# Side chains at the interface of a minibinder and a flavone synthase

## The starting design

The target was a cytochrome P450 family flavone synthase from the NPAAA clade, possibly a single domain of it.

Target sequence: MAIATKATDTTAISVEWAISELFNNPRVLKKAQEEVDIVTRKERLVCEEDGPNLPYIHAIIKETMRLHPPIPMIMRKGMEDCVVDGNMILKGSMVCVNIWAMARDPKIWENPLEFRPERFLENKDIDMKGHQFELLPFGSGRRGCPGMPLALRQLPTVIGALVQCFEWKMLDSECKILDQGKKIDMDERPGLTAPRANDLICIPVARLNPLTFLQL

Starting minibinder, 94 residues: MFKIKVFQIKSAKELKKAIEKMIKAIEENKNGNIIYIFVPFPIKDDDDDNYLTEEEFEKLLEKAKDLMEKGDSNSQSLGLFIHVLLKIYKAFIQ

Backbone model:
Amino acid sequence: MAIATKATDTTAISVEWAISELFNNPRVLKKAQEEVDIVTRKERLVCEEDGPNLPYIHAIIKETMRLHPPIPMIMRKGMEDCVVDGNMILKGSMVCVNIWAMARDPKIWENPLEFRPERFLENKDIDMKGHQFELLPFGSGRRGCPGMPLALRQLPTVIGALVQCFEWKMLDSECKILDQGKKIDMDERPGLTAPRANDLICIPVARLNPLTFLQL
Amino acid sequence: MFKIKVFQIKSAKELKKAIEKMIKAIEENKNGNIIYIFVPFPIKDDDDDNYLTEEEFEKLLEKAKDLMEKGDSNSQSLGLFIHVLLKIYKAFIQ
Repeated sequence: MAIATKATDTTAISVEWAISELFNNPRVLKKAQEEVDIVTRKERLVCEEDGPNLPYIHAIIKETMRLHPPIPMIMRKGMEDCVVDGNMILKGSMVCVNIWAMARDPKIWENPLEFRPERFLENKDIDMKGHQFELLPFGSGRRGCPGMPLALRQLPTVIGALVQCFEWKMLDSECKILDQGKKIDMDERPGLTAPRANDLICIPVARLNPLTFLQL
Repeated sequence: MFKIKVFQIKSAKELKKAIEKMIKAIEENKNGNIIYIFVPFPIKDDDDDNYLTEEEFEKLLEKAKDLMEKGDSNSQSLGLFIHVLLKIYKAFIQ
């Protein structure tokens, strides 16, 4: 029904969730800011060419997509008979893959509900899972979206620029600035995608001197 | 205070409209100003309407600079945000 429109919005959904998780995890935000500050020497805006030098930002993106897959459930038709966990699945069957539930399975992920980008840096086996898991939200490789590699290249720049330039003060439901240590809600809207149920309302505060950016 | 709307910009026309809308809202001192966060993607067609002209780009950039130089933090933050979006756009189309 809304497949084409929601597919074009999936990257935007991921950015919104990343901002939400960074606000709720100030340790992670600080590390992301430190990484970008080192790479740019606080002298310029982060750019796409910085991507290979932003491994923590990439880990944040992987962890965001693990917990908040833009497409939480996918449907696949079986190409051949197979056995999965002792159950026969016949050729031509429609199989629902619950990516959202897989990400929360403690048999697969240590402390699965914790937002911890470091998991994608500490263990190559986890990093390989993250690579495959990263592709699932955009479709499998065989029928993967042609725009998926481009989106993955652009997200580090977008997230990097946002953490480079701003501190974000979030508001509670009574429009008061949340105290240190308080968290925003992480409710999801039901549907084919899982965007935030409630809009982010914030006060963006410049982190860098705005006049620094007046140079070309 | 700002409400964040995150969406993918598909054309320079949409980017210009979004920036102008943000500027208008803050100039009119409206409650519930909106910050549009963009995930840029390739502007595919060779149609000139899919790119900002140099004149359009410089006018928007100048408005962002004007906002950054104001004394209130909301204008400064919006101005910086618009400046960042324009720099990302420029880098992306090169």

The binder's first strand paired with the target's backbone at Leu200 and Cys202. Its third helix laid Leu80, Phe81 and Val84 against a nonpolar target surface around Cys165 and Phe166, while its second helix reached the target's Pro210 and Leu214.

All structures and binding effects here were computed, not measured. Each candidate was made from, and compared with, the best design so far, called the reference.

## The third helix and the first strand

F38E/F92W was predicted to be neutral. In a binder loop, Phe38 had only grazed the target's Val158, and glutamate found no lasting partner. On the third helix, Trp92 lay against the target's Gln154 just as phenylalanine had, so the larger ring brought no evident advantage.

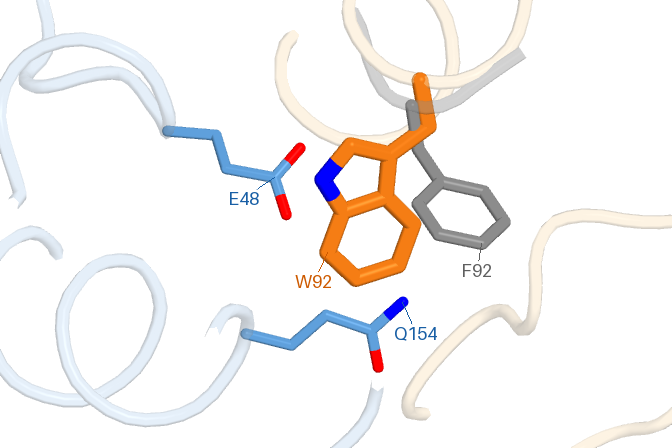
F92W near the target's Glu48 and Gln154, with the old side chain in gray, the new one in orange and target residues in blue. These views use one predicted model apiece and draw its polar contacts as dashes; the text counts only contacts that most of the models share.

With V6I/F81Q, predicted affinity fell. The binder's Val6 had touched the target's Ala12, and its Phe81 the target's Phe166, but the candidate could not be placed reliably. A polar amide may have suited that aromatic surface poorly, although the two changes were not separated.

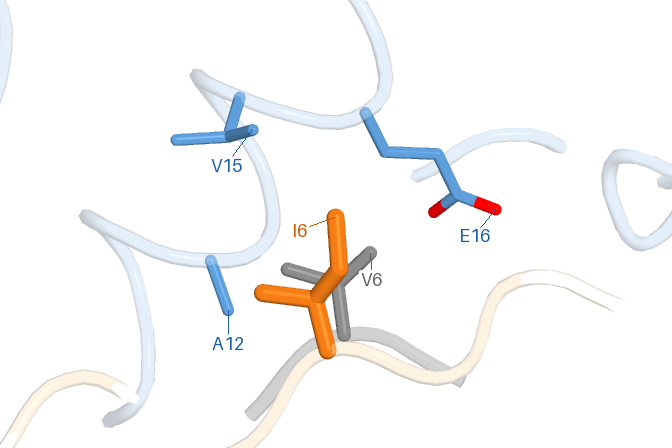
V6I with the target's Ala12, Val15 and Glu16.

## The N-terminal segment and the loop after the second strand

F2L/F38Y left predicted affinity about level. The binder shifted, and Leu2 merely brushed the target's Ile203, whereas Phe2 had hydrogen-bonded to the target's Cys202 backbone and rested on Pro204. Tyr38 remained marginal, near the target's Thr11 and Val158, while the binder's Val84 gained the target's Phe166.

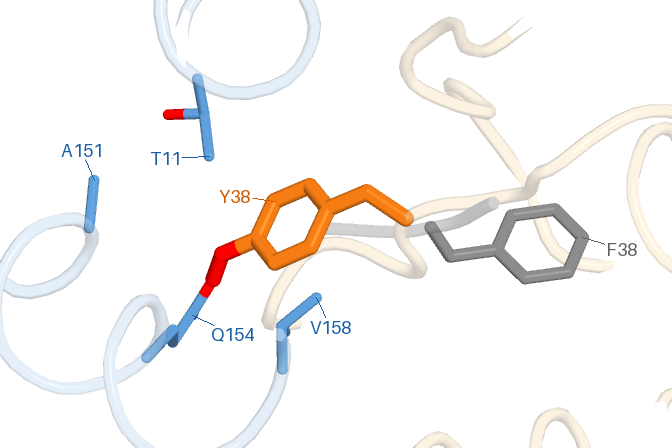
F38Y with the target's Thr11, Gln154 and Val158.

V39I/F41W was also neutral by the score. The longer Ile39 kept valine's contacts with the target's Thr11 and Ala12 and reached Val15. Trp41 skimmed the target's Thr8 instead of Gln154, and the binder's Leu80 lost the target's Ala206. Extra bulk in this loop gave no net return.

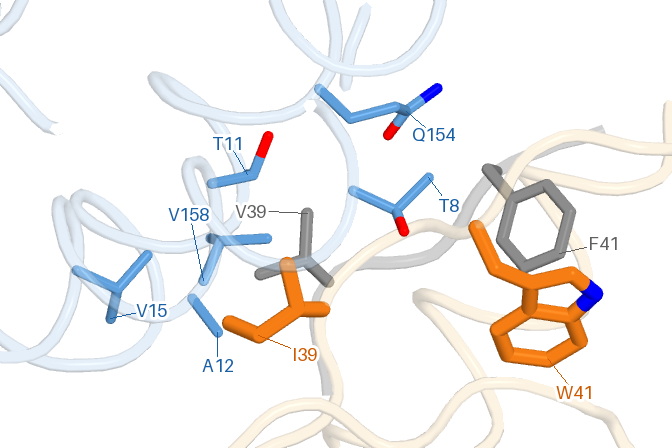
V39I/F41W with the target's Thr8, Thr11, Ala12, Val15 and Gln154.

F7K was predicted to be beneficial and became the reference. Both side chains at this first-strand position had minimal contact with the target's Ala12, and the only addition was the binder's Met1 against the target's Ile203. These contacts did not readily explain the gain, though lysine may have suited an exposed site better than a hydrophobic ring.

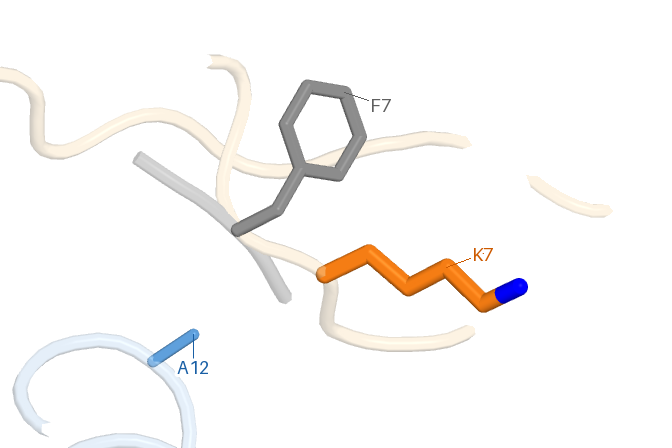
F7K beside the target's Ala12.

F41V/P42G made little difference to predicted affinity. The binder's Phe41 had been just within reach of the target's Gln154, and its Pro42 had rested on the target's Leu150. Neither smaller replacement held a contact, suggesting that this stretch of loop contributed little.

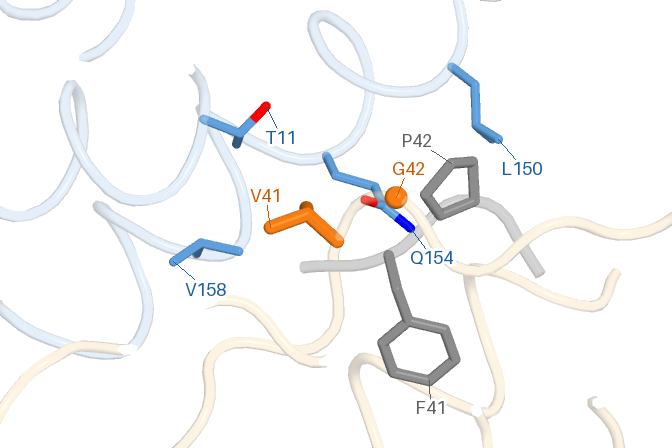
F41V/P42G with the target's Leu150, Gln154 and Val158.

## The ends of the first strand and the second helix

Q8R/K65V/E69M scored about the same as the reference. Gln8 had hovered near the target's Asp9 and Ala12, while Arg8 lay against the target's Thr8 and hydrogen-bonded to its backbone. On the second helix, Val65 kept the target's Leu214 and Met69 moved from Leu214 to Leu211. The binder's Leu80 lost the target's Ala206, which may have offset the new bond.

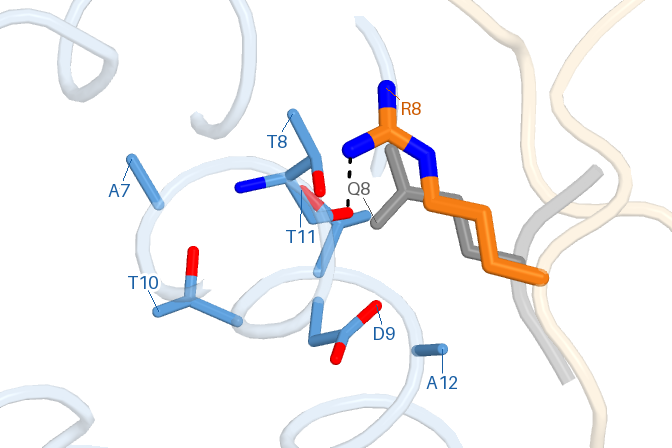
Q8R with the target's Thr8, Asp9 and Ala12.

No appreciable effect was predicted for M1V/K65M. Val1 took over methionine's contact with the target's Ile203, and Met65 took over lysine's with the target's Leu214. Lysine's hydrocarbon stem can itself lie against a leucine, which may be why a nonpolar substitute added nothing.

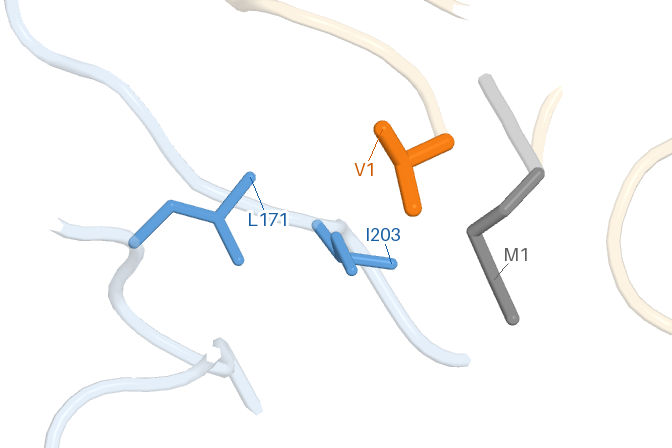
M1V with the target's Leu171 and Ile203.

## The strand pairing and its surroundings

Predicted affinity rose with F2L/I4V, and both changes were kept. The strand already sat differently from the start, with binder position 4 supplying the backbone bond to the target's Cys202 and position 2 only loosely engaged. Val4 preserved that bond and the contact with the target's Pro204, and also packed against Cys202. The binder's Lys5, Met68 and Glu69 gained the target's Ile201, Phe213 and Leu211, respectively. The shorter valine may have let the strand settle closer, but neither change was tested alone.

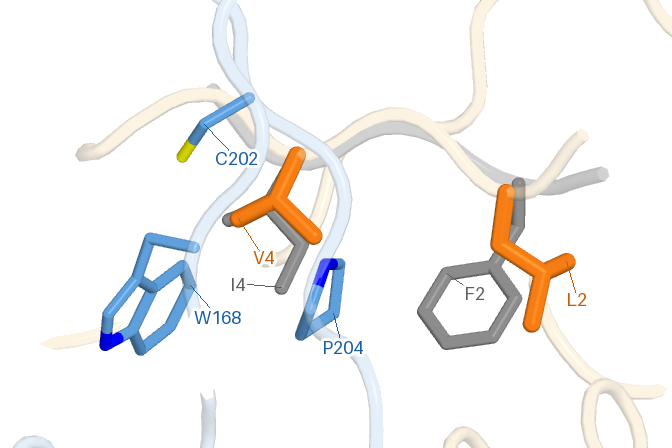
F2L/I4V with the target's Trp168, Cys202 and Pro204.

L2Q/F81L/K87R was predicted to be neutral. Gln2 was as peripheral as leucine had been, and Leu81 still covered the target's Phe166, suggesting that a nonaromatic hydrophobe could serve there. Arg87 retained the target's Leu45 but not Leu216. The binder's Val4 gained the target's Trp168, while its Met68 and His83 lost their respective packing and backbone bond to the target's Phe213.

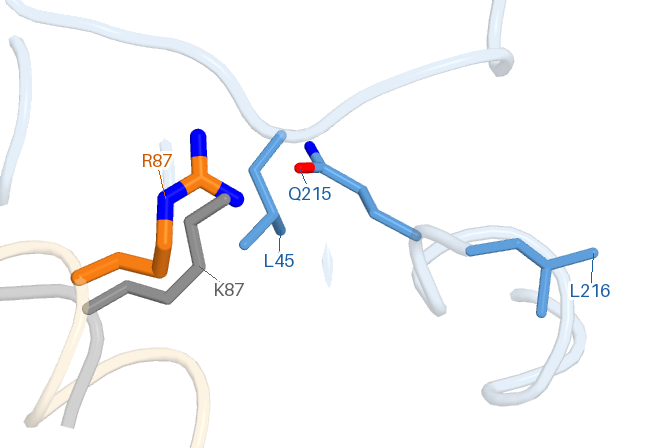
K87R with the target's Leu45, Gln215 and Leu216.

V6F was expected to enhance affinity and was carried forward. In the reference, Val6 touched the target's Val15 and Glu16. Phenylalanine kept these and extended to the target's Ile19, Trp168, Leu200 and Cys202, apparently filling a hydrophobic pocket between helix and sheet that valine left open. The gain came even though the binder's Met68 and His83 lost those same links to the target's Phe213.

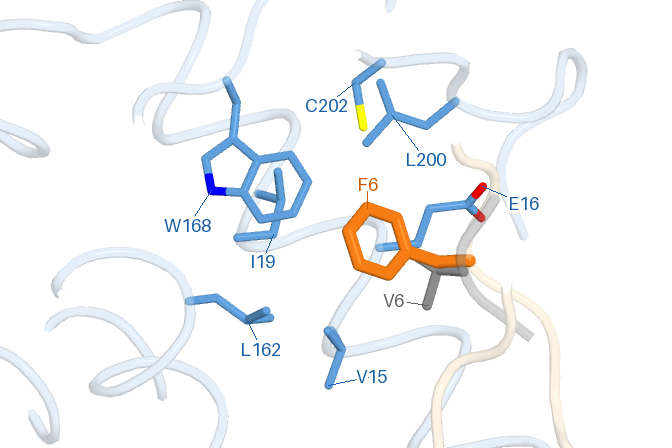
V6F with the target's Val15, Glu16, Ile19, Trp168, Leu200 and Cys202.

M1P/K65E was superior by the score and became the reference. Pro1 met the target's Ile203 and Glu65 met its Leu214, just as their predecessors had. The contacts therefore offered no explanation, and any effect of the stiffer terminus could not be separated from that of the reversed charge.

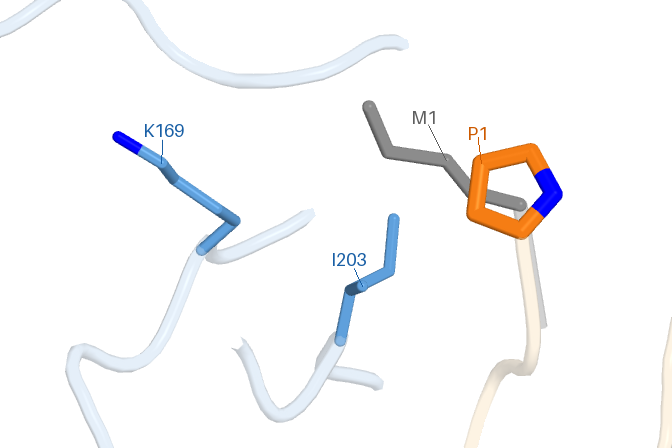
M1P with the target's Lys169 and Ile203.

## The third helix and the interface rim

F92L was predicted to be deleterious. Leucine kept phenylalanine's contact with the target's Gln154 and added Leu150, but the binder's Phe81 lost the target's Pro204. Since tryptophan had been tolerated at position 92, a broad aromatic side chain may have helped seat the helix.

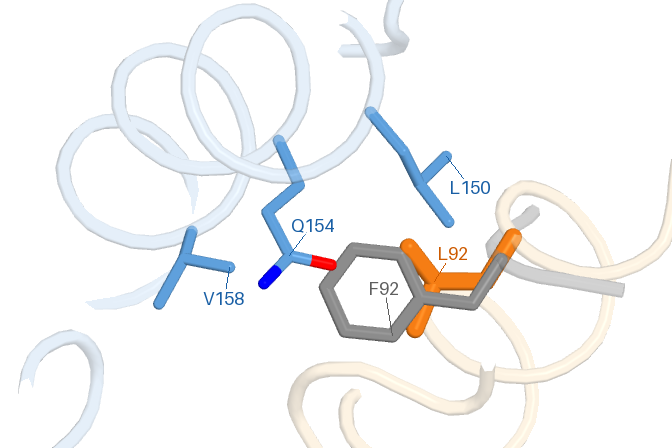
F92L with the target's Leu150, Gln154 and Val158.

Q8A/A91V left predicted affinity essentially unchanged. Ala8 kept glutamine's contact with the target's Thr8 but dropped Asp9, which formed a salt bridge with the binder's Lys10. Ala91 had scarcely reached the target's Gln154, whereas Val91 packed against it and hydrogen-bonded to it through the binder's backbone. The binder's Phe92 also gained the target's Val158, yet these additions brought no overall benefit.

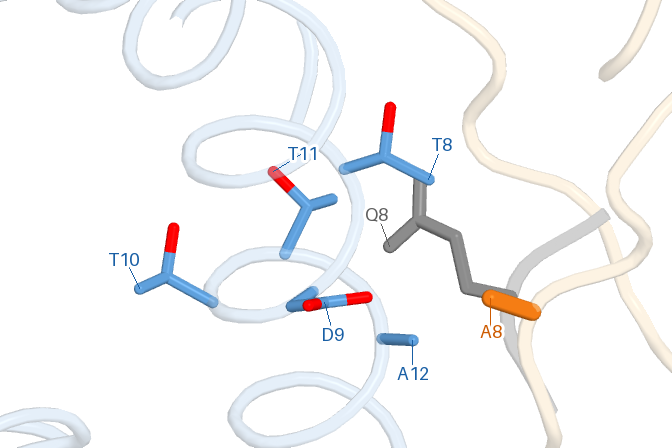
Q8A with the target's Thr8, Asp9 and Ala12.

Predicted affinity was higher for D46K/H83F/A91V, and all three changes were retained. Binder position 46 stayed clear of the target with either charge. Phe83 packed against the target's Phe213, which histidine had only grazed, while Val91 again met the target's Gln154 and the binder's Phe92 gained the target's Val158. Because A91V had just appeared in a neutral candidate, the new aromatic pairing was a plausible source of the gain, though it was never isolated.

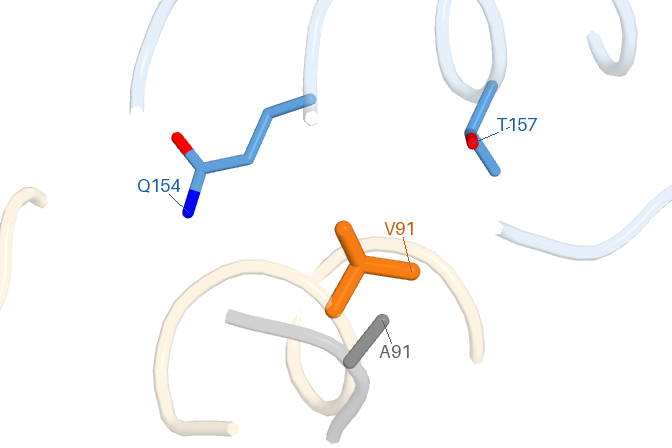
A91V with the target's Gln154 and Thr157.

K7P was expected to reduce affinity. In this reference, Lys7 formed a salt bridge with the target's Asp199, whereas proline made no stable contact. A new backbone bond between the binder's Phe6 and the target's Leu200 did not compensate. Losing the charge probably mattered, and proline, which lacks a backbone NH, also tends to disturb strands.

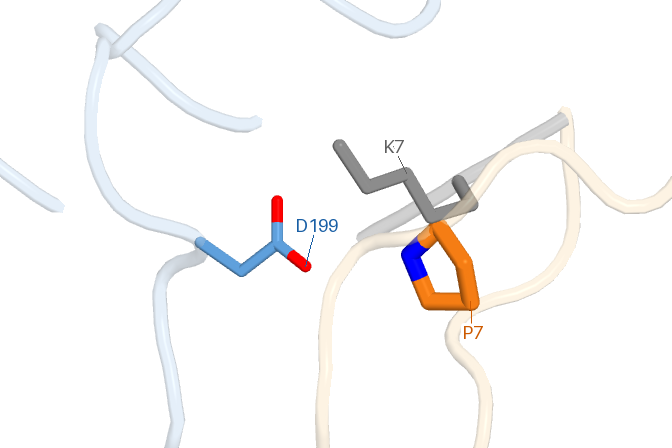
K7P beside the target's Asp199.

N31K/F41V/S77T was inferior by the score. Binder position 31 remained off the interface, and Val41 kept phenylalanine's contact with the target's Thr8. Ser77 had rested on the target's Val205 and hydrogen-bonded to the Ala206 backbone, but threonine packed on the target's Pro204 instead. Although the binder's Gln8 gained the target's Ala12, its Val4 lost packing on the target's Cys202, its Lys7 the salt bridge, and its Phe81 the target's Trp168. Threonine's extra methyl may have crowded the site, but the other changes could not be excluded.

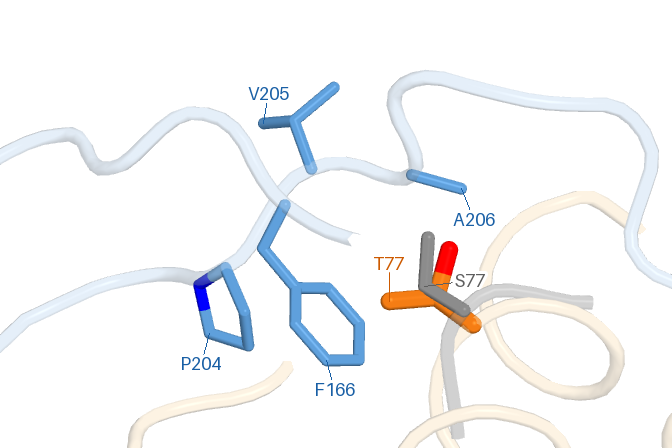
S77T with the target's Phe166, Pro204, Val205 and Ala206.

F41V/I88L was predicted to be neutral. This time Val41 gave up the target's Thr8, while Leu88 covered the target's Val158 as isoleucine had. The loop contact seemed dispensable, and either aliphatic isomer appeared to suit the helix position.

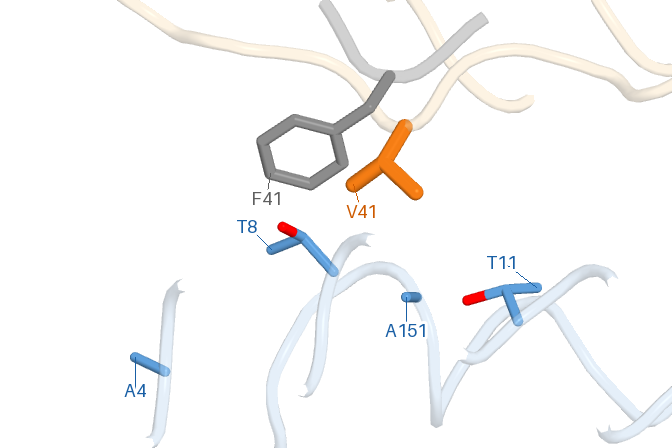
F41V with the target's Ala4, Thr8, Thr11 and Ala151.

## The whole interface

The best design carried M1P/F2L/I4V/V6F/F7K/D46K/K65E/H83F/A91V. Its predicted affinity was far higher than that of the start, and its interface was modelled with confidence.

Final sequence: PLKVKFKQIKSAKELKKAIEKMIKAIEENKNGNIIYIFVPFPIKDKDDDNYLTEEEFEKLLEKAEDLMEKGDSNSQSLGLFIFVLLKIYKVFIQ

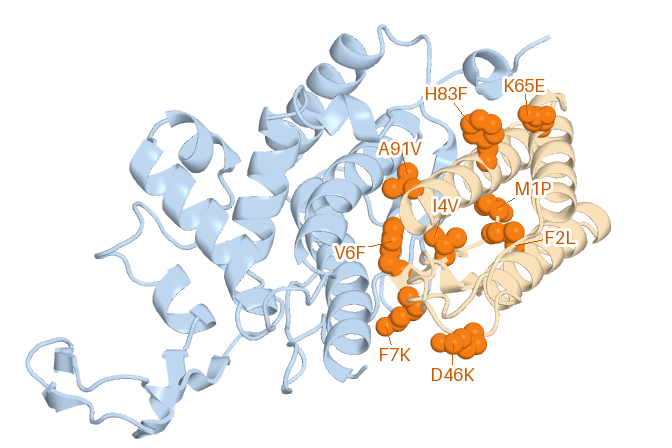
The final complex, with the target in pale blue, the binder in pale orange and side chains differing from the start as orange spheres.

The predictions favored a first strand paired with the target's Cys202 backbone through a compact valine at binder position 4. Beside it, they favored phenylalanine at position 6, reaching toward the target's Ile19, Trp168 and Leu200, and lysine at position 7, which joined the binder's Lys5 in pairing with the target's Asp199.

On the third helix, the favored pattern was a small serine at position 77 bonding to the target's Ala206 backbone, and nonpolar side chains at 80, 81 and 84 over the target's Cys165 and Phe166. Phenylalanine at 83 faced the target's Phe213, while aliphatic residues at 88 and 91 and an aromatic at 92 covered the target's Val158 and Gln154. The second helix rested on the target's Pro210, Leu211 and Leu214, with no predicted advantage from making positions 65 and 69 nonpolar.

The predictions argued against proline at binder position 7 and leucine at 92, and less certainly against glutamine at 81 and threonine at 77, which were tried only alongside other changes. Adding bulk to the binder loop at positions 38 to 41 offered no computed benefit.